Reading a nanobody interface on a MoaD/ThiS family protein

The target was a MoaD/ThiS family protein from Chloroflexota, or possibly one domain of it. Members of this family are generally small sulfur carriers with a ubiquitin-like fold.

Target sequence: MIEITLKFTGEMWARVGIYQTAFEFEGATLGDLLQTIFARYNVRDLVLDANDQFIFRSGVLVNGRSAKYLGGLAAPIHDGAEVILMRPSIGAM

The site combined helical residues, including target G31, D32, Q35 and L70, with loop residues such as T29, D52, Q53, G71, L73, A74, P76 and H78. The binder was a nanobody, numbered here sequentially along its chain rather than by an antibody scheme.

Starting nanobody: QVQLVESGGGLVQAGGSLRLSCAASGSTSSISMMGWYRQAPGKQRELVAAILSSGVINYADSVKGRFTLSRDNAKNTVYLQMNSLKPEDTAVYYCNVLTEGSYWGQGTQVTVSS

The predicted pose of the binder on its target:
Amino acid sequence: MIEITLKFTGEMWARVGIYQTAFEFEGATLGDLLQTIFARYNVRDLVLDANDQFIFRSGVLVNGRSAKYLGGLAAPIHDGAEVILMRPSIGAM
Amino acid sequence: QVQLVESGGGLVQAGGSLRLSCAASGSTSSISMMGWYRQAPGKQRELVAAILSSGVINYADSVKGRFTLSRDNAKNTVYLQMNSLKPEDTAVYYCNVLTEGSYWGQGTQVTVSS
């Protein structure tokens, strides 16, 4: 059981209604964490596309670094990590 | 449900080679990631090498140029070729397969003696 600080910003925050929570999951990777997050919060479509690739406008940060530089879904997640799901709001154009 | 079969660990002298394999069977129609992780005593589990469904392969910096990950899609199997082994590579190596669920192997010990 790993505990992290989970944060939601921008459209993620708007959808979820909370900015930050302590969050627990079983496993060791960002993939494990995201499966648990998606079971609790309806944000999958803001994070992954139909091919399980990260959506360009959205970001997943692990301890302040983009997960794409840490191995994406394979990125290791350790106890006490800070994980941010972010999607900047873009005004209607 | 997915079942994993890991093999290939053991004891080897520094400078030697080992090849790990991890075969996934069962509900394997949609695999997002297959990879290898390792954990030495008193240390956190770390990524060694993983292949994403896009085909992108990520390696830990400490193993780049020495380890090669490959995948046999017909067998849903990944192989980790570990060359130029060092004592610091000593760890339990775990296979991870991400599908609709996340599946971890039992782990296989790799011990590299000087």

All the structures were computed, and every verdict on binding came from a prediction about the interface, with nothing measured. Each round made substitutions in the best design so far, the incumbent, and was compared with it.

Round 1 made N58H in CDR2, where the asparagine rested against target G71. The substitution was predicted to improve binding, and it was kept. Histidine touched the same glycine, so the contacts did not explain the gain, though a flat ring may cover exposed backbone better than an amide does.

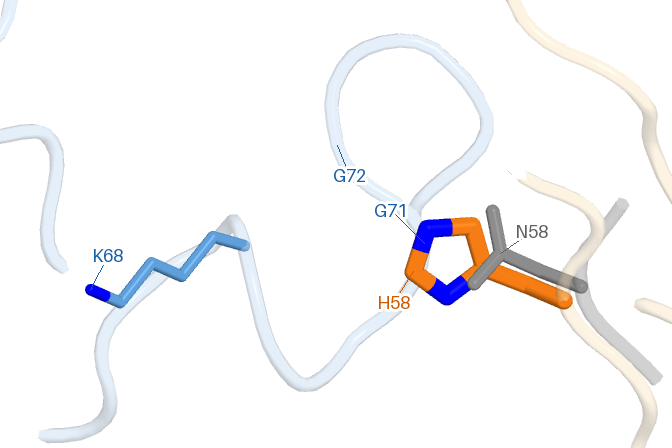
N58H near target K68, G71 and G72, with the old side chain gray, the new one orange and target residues blue. Only one of the repeated predictions is pictured each time, with dashes for its possible hydrogen bonds; the discussion ignores those that don't recur across predictions.

Round 2 paired L52Q in CDR2 with L98F in CDR3. Binder L52 only grazed target residues 71 to 74, while L98 lay against target G31, Q35 and L73. Predicted binding was about the same, so the incumbent stayed. The glutamine brushed target Q53, and the phenylalanine kept G31 and L73 but not Q35. Binder H58 picked up target L70 while T99 lost a backbone hydrogen bond to target Q35, and such gains and losses may have cancelled.

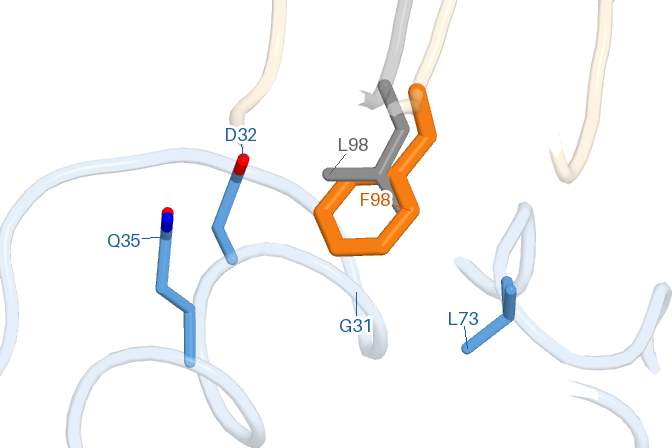
L98F with target G31, D32, Q35 and L73.

Round 3 tried S32N in CDR1 and G101T in CDR3. The serine hydrogen-bonded to target D52, and the glycine hardly reached target Q35. The modelled interface deteriorated. Both new residues made much the same contacts as the old ones, but among other shifts, binder Y37 stopped packing against target A74 and T99 lost its bond to Q35. Neither substitution could be blamed alone.

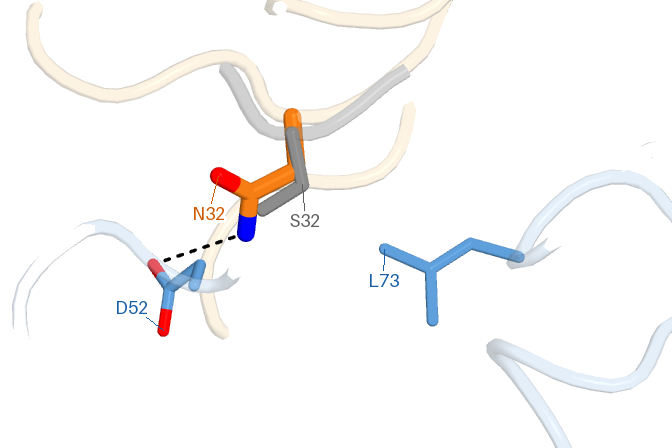
S32N with target D52 and L73.

Round 4 combined S32R with L52Q and L98F, replacing the serine bonded to target D52, the loosely placed CDR2 leucine, and the leucine against target G31, Q35 and L73. This design was expected to enhance affinity and became the incumbent. R32 formed a salt bridge with target D52, despite lying near the like charge of target R44. Since the other two substitutions had been neutral together in round 2, the arginine probably made the difference by pairing with that acid.

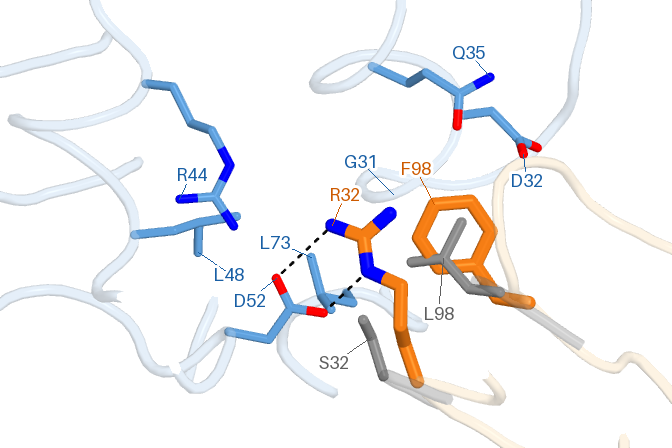
L98F and S32R with target G31, D32, Q35, R44, L48, D52 and L73.

Round 5 introduced F98Y and G101A. The phenylalanine sat on target G31 and L73, and the glycine was at the fringe of target Q35. The variant was predicted to bind far worse. Tyrosine kept both packing contacts and added a hydrogen bond to the backbone of G31, while alanine remained peripheral. Burying a hydroxyl may have cost more than the bond repaid, but the alanine's share was unknown.

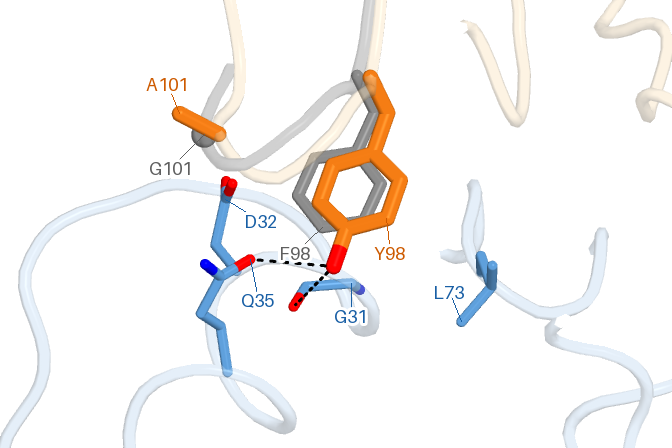
F98Y and G101A with target G31, D32, Q35 and L73.

In round 6, M33N replaced a CDR1 methionine that packed against target A74. This was expected to reduce affinity sharply. Asparagine scarcely reached target L73 and A74, suggesting that a short polar side chain could not stand in for a long, greasy one on this nonpolar patch.

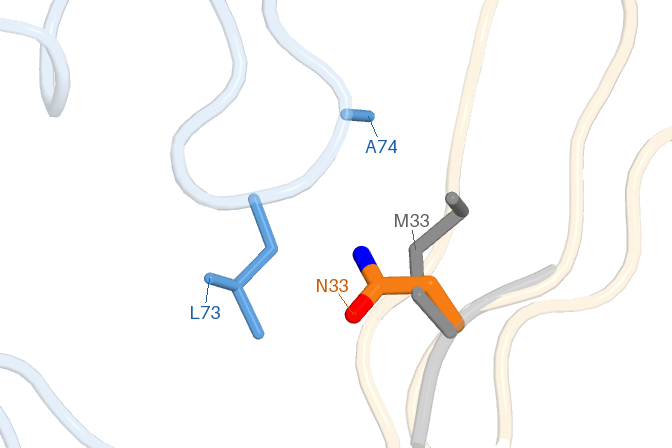
M33N with target L73 and A74.

Round 7 made S53D in CDR2, where the serine had only glancing contact with target Q53. The change was predicted to impair binding, although the aspartate gained a hydrogen bond to Q53. A negative charge close to target D52 may have outweighed that bond.

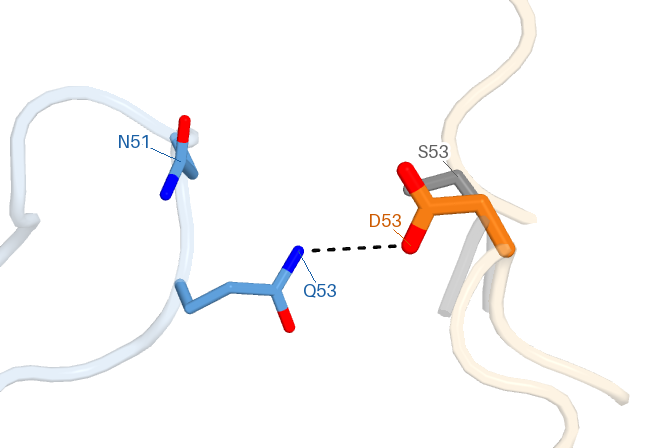
S53D with target N51 and Q53.

Round 8 changed CDR3 with F98L, G101F and S102W. Binder F98 covered target G31 and L73, G101 skimmed target Q35, and S102 hydrogen-bonded to target D32. Predicted binding was far worse, and the complex could not be modelled with confidence. Leucine had served at position 98 before, which cast suspicion on the two bulky aromatics without isolating either.

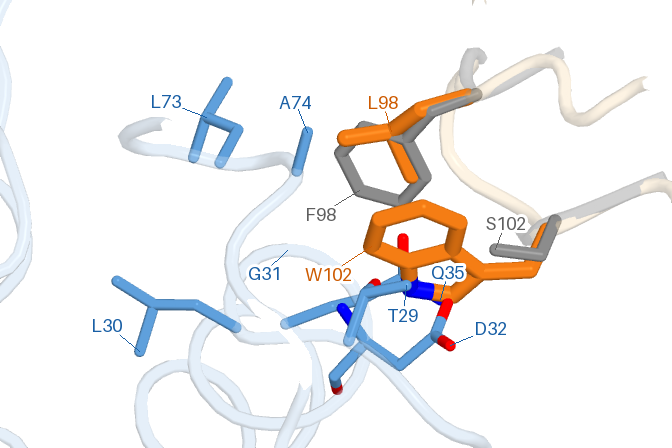
S102W and F98L, with the variant laid onto the earlier design's pose, near target residues 29 to 32, Q35, L73 and A74.

Round 9 brought together S54P in CDR2, G101I and S102R. Binder S54 and G101 lightly touched target Q53 and Q35 respectively, and S102 had its bond to target D32. The modelled interface deteriorated badly, leaving no reliable placement to inspect. Losing the small serine could have mattered, as could the backbone restrictions of proline or isoleucine.

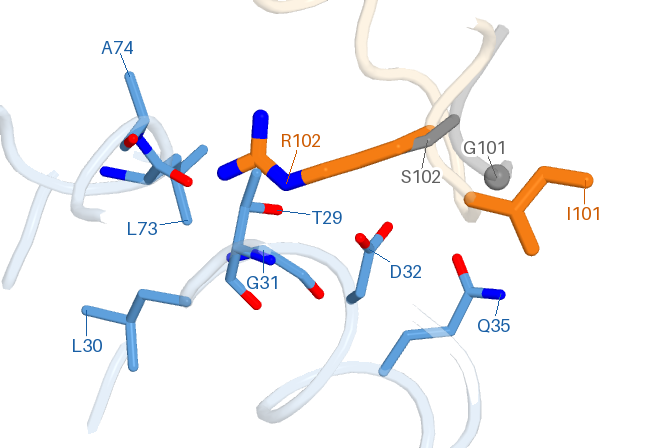
S102R and G101I, with the variant laid onto the earlier design's pose, near target residues 29 to 32, Q35, L73 and A74.

Round 10 tested S53R and G101R, at positions that just brushed target Q53 and Q35. The pair was predicted to bind better and was carried forward. R53 held no steady contact, and R101 only grazed target D32. However, binder Q52 gained a hydrogen bond to target Q53 and S102 added a backbone bond to target D32, while E100 lost one to target Q35. Positive charge near the target's two aspartates plausibly helped, consistent with the S53D result, though neither arginine was tested alone.

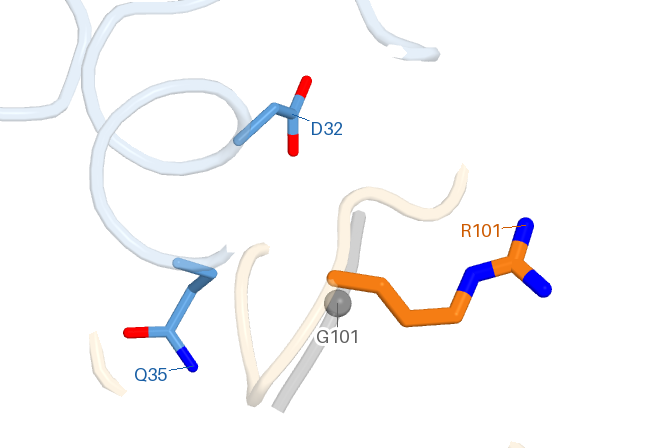
G101R with target D32 and Q35.

Round 11 made R32Q. In the incumbent, this arginine had its salt bridge with target D52 and also hydrogen-bonded to target Q35. A large loss of affinity was predicted. Glutamine made only faint contacts, and binder Q52 lost its bond to target Q53. The arginine's charge and reach evidently counted for more than any repulsion from target R44.

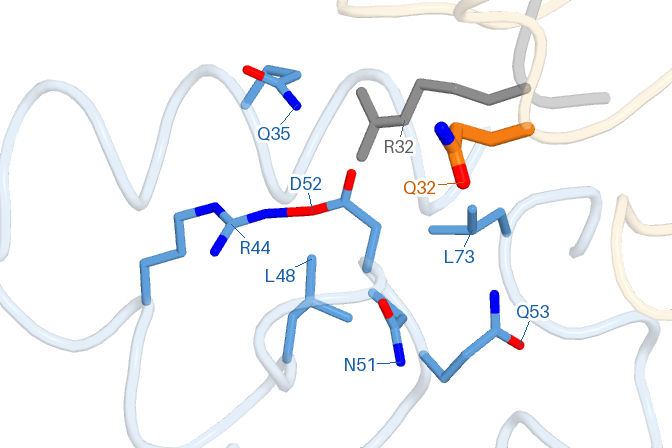
R32Q with target Q35, R44, L48, N51, D52, Q53 and L73.

Round 12 paired F98W with E100S. The phenylalanine now packed against target G31, Q35 and L73, while the glutamate hardly touched Q35. This variant was predicted to bind worse. Tryptophan kept all three contacts and hydrogen-bonded to target D32, and serine settled against Q35. But binder R32 lost its bond to Q35 and Y37 its packing on target A74. The larger ring may have displaced its neighbors, although E100S could have contributed.

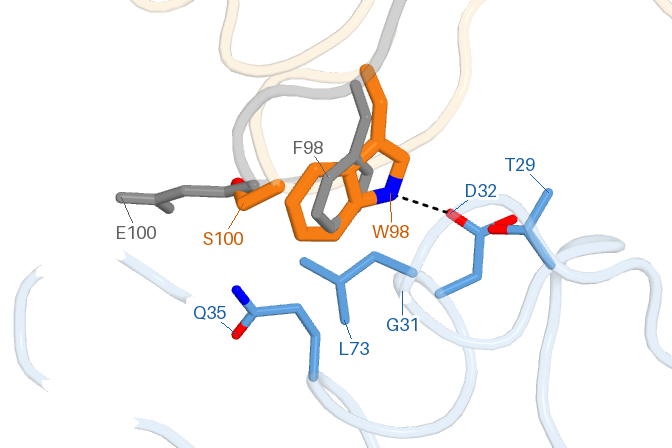
F98W and E100S with target T29, G31, D32, Q35 and L73.

Round 13 made R32Y, M33W and S102Y. The old residues supplied the salt bridge to target D52, packing on target L73 and A74, and two hydrogen bonds to target D32. The substitutions were predicted to impair binding severely. The nanobody took a different pose, with W33 against target A28 and residues 76 to 78, Y102 against target L70 and P76, and Y32 barely at target H78. Replacing three anchors at once probably left too little to hold the original arrangement.

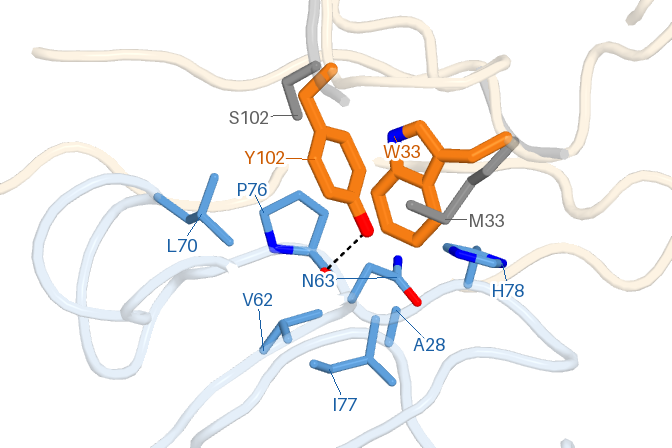
S102Y and M33W, with the old binder laid onto the new pose, near target A28, V62, N63, L70, P76, I77 and H78.

Round 14 tried F98H alone, at the ring covering target G31, Q35 and L73. Expected affinity fell steeply. Histidine kept G31 and bonded to the backbone of target D32, but gave up Q35 and L73. Binder R32 and Q52 each lost a hydrogen bond, and a new salt bridge from binder R53 to target D52 did not compensate. A smaller, more polar ring seemed a poor match for the leucine.

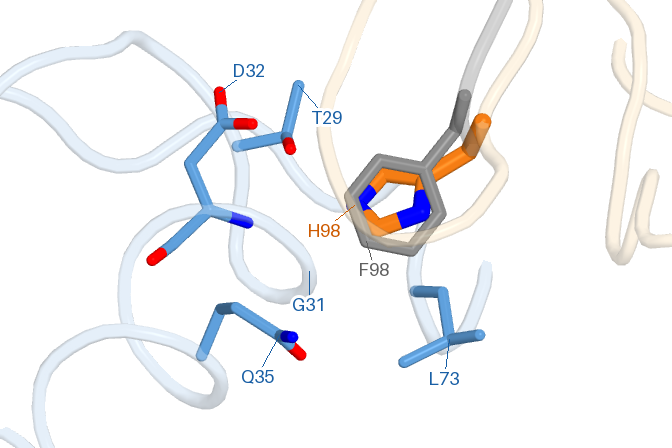
F98H with target T29, G31, D32, Q35 and L73.

Round 15 made F98N, replacing the same phenylalanine on target G31, Q35 and L73. The modelled interface deteriorated markedly. Asparagine barely met the surface, and binder R32, Q52 and S102 each lost a hydrogen bond, even as R53 again paired with target D52. Nonpolar packing at position 98 apparently supported the polar contacts around it.

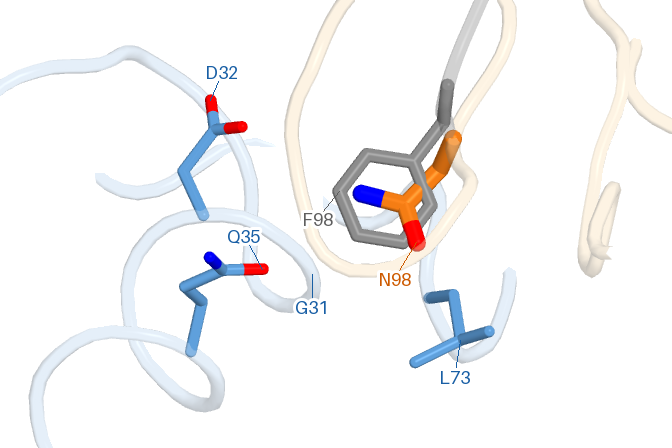
F98N with target G31, D32, Q35 and L73.

Round 16 tested S54L, at a serine on the edge of target Q53. Predicted binding was essentially unchanged, and the incumbent was retained. Leucine packed against target N51, but a contact at this polar rim apparently added little.

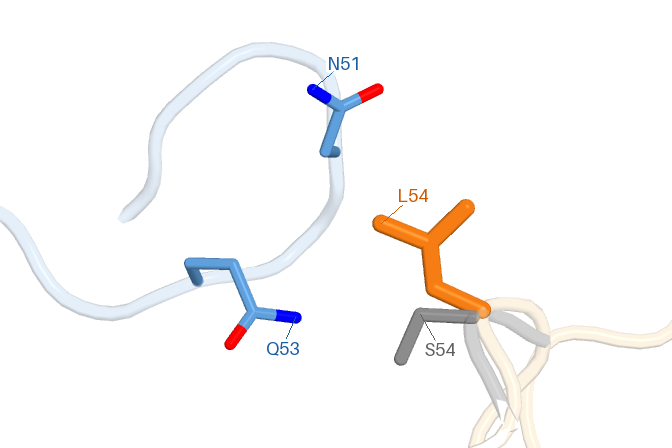
S54L with target N51 and Q53.

Round 17 combined R32K, F98I and S102M, altering the residues that paired with target D52, covered target G31, Q35 and L73, and bonded to target D32. The design was predicted to bind much worse and gave no trustworthy pose. Lysine preserved the charge, but with two other anchors changed, its adequacy could not be judged.

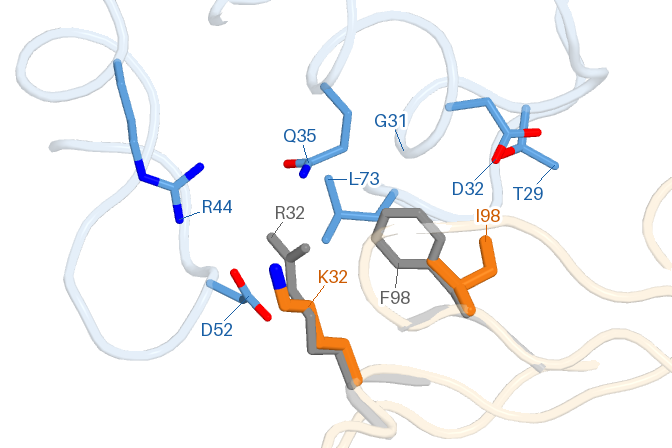
R32K and F98I, with the variant laid onto the earlier design's pose, near target T29, G31, D32, Q35, R44, D52 and L73.

Round 18 made F98I and S102N, replacing the ring on target G31, Q35 and L73 and the serine bonded to target D32. These were expected to reduce affinity greatly, and again no pose was dependable. With R32 intact, the pair alone was enough to do the damage. Isoleucine's branching near the backbone or asparagine's extra bulk might have been responsible.

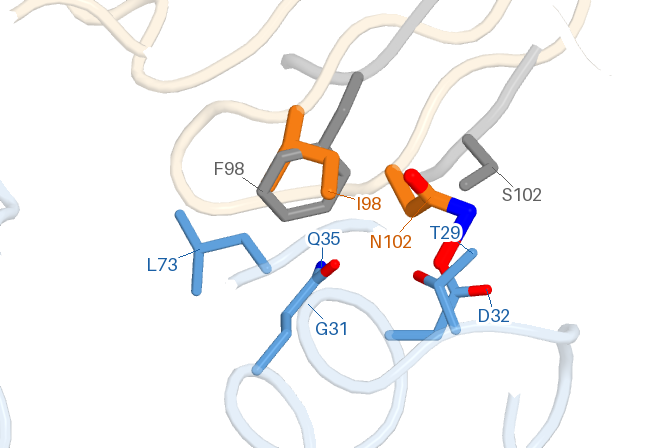
F98I and S102N with target T29, G31, D32, Q35 and L73.

The best design overall was the one from round 10, carrying S32R, L52Q, S53R, N58H, L98F and G101R. It was predicted to bind far better than the start, with a confidently modelled interface.

Final nanobody: QVQLVESGGGLVQAGGSLRLSCAASGSTSSIRMMGWYRQAPGKQRELVAAIQRSGVIHYADSVKGRFTLSRDNAKNTVYLQMNSLKPEDTAVYYCNVFTERSYWGQGTQVTVSS

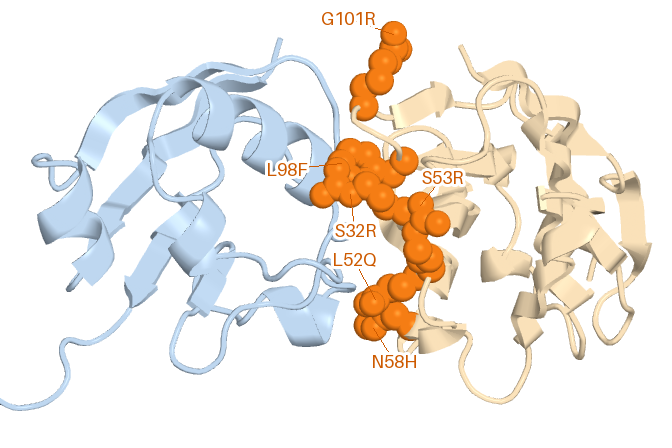
The whole final complex, with the target pale blue, the binder pale orange and side chains that differ from the start as orange spheres.

For this target, the predictions favored a nonpolar center flanked by partners for two acids. In the center, binder M33 supplied a long hydrophobic side chain for target L73 and A74, and F98 covered target G31, Q35 and L73. Leucine also appeared workable at 98, whereas the smaller polar residues were strongly disfavored. On the flanks, the models preferred arginine at binder position 32 for target D52, and a small serine at 102 for target D32, although that serine was only ever replaced alongside other residues.

Further out, the predictions favored H58 against target L70 and G71, and arginines at binder positions 53 and 101 as a pair, while Q52 bonded to target Q53 and position 54 tolerated leucine. Framework residues Y37, Q44, R45, L47 and W104, never varied, held target T29, A74, P76 and H78. The models argued against an acid at binder position 53, polar replacements in the center, and changing several anchors together. A new hydrogen bond was repeatedly not enough to improve predicted binding when it came with an unsuitable charge or lost packing.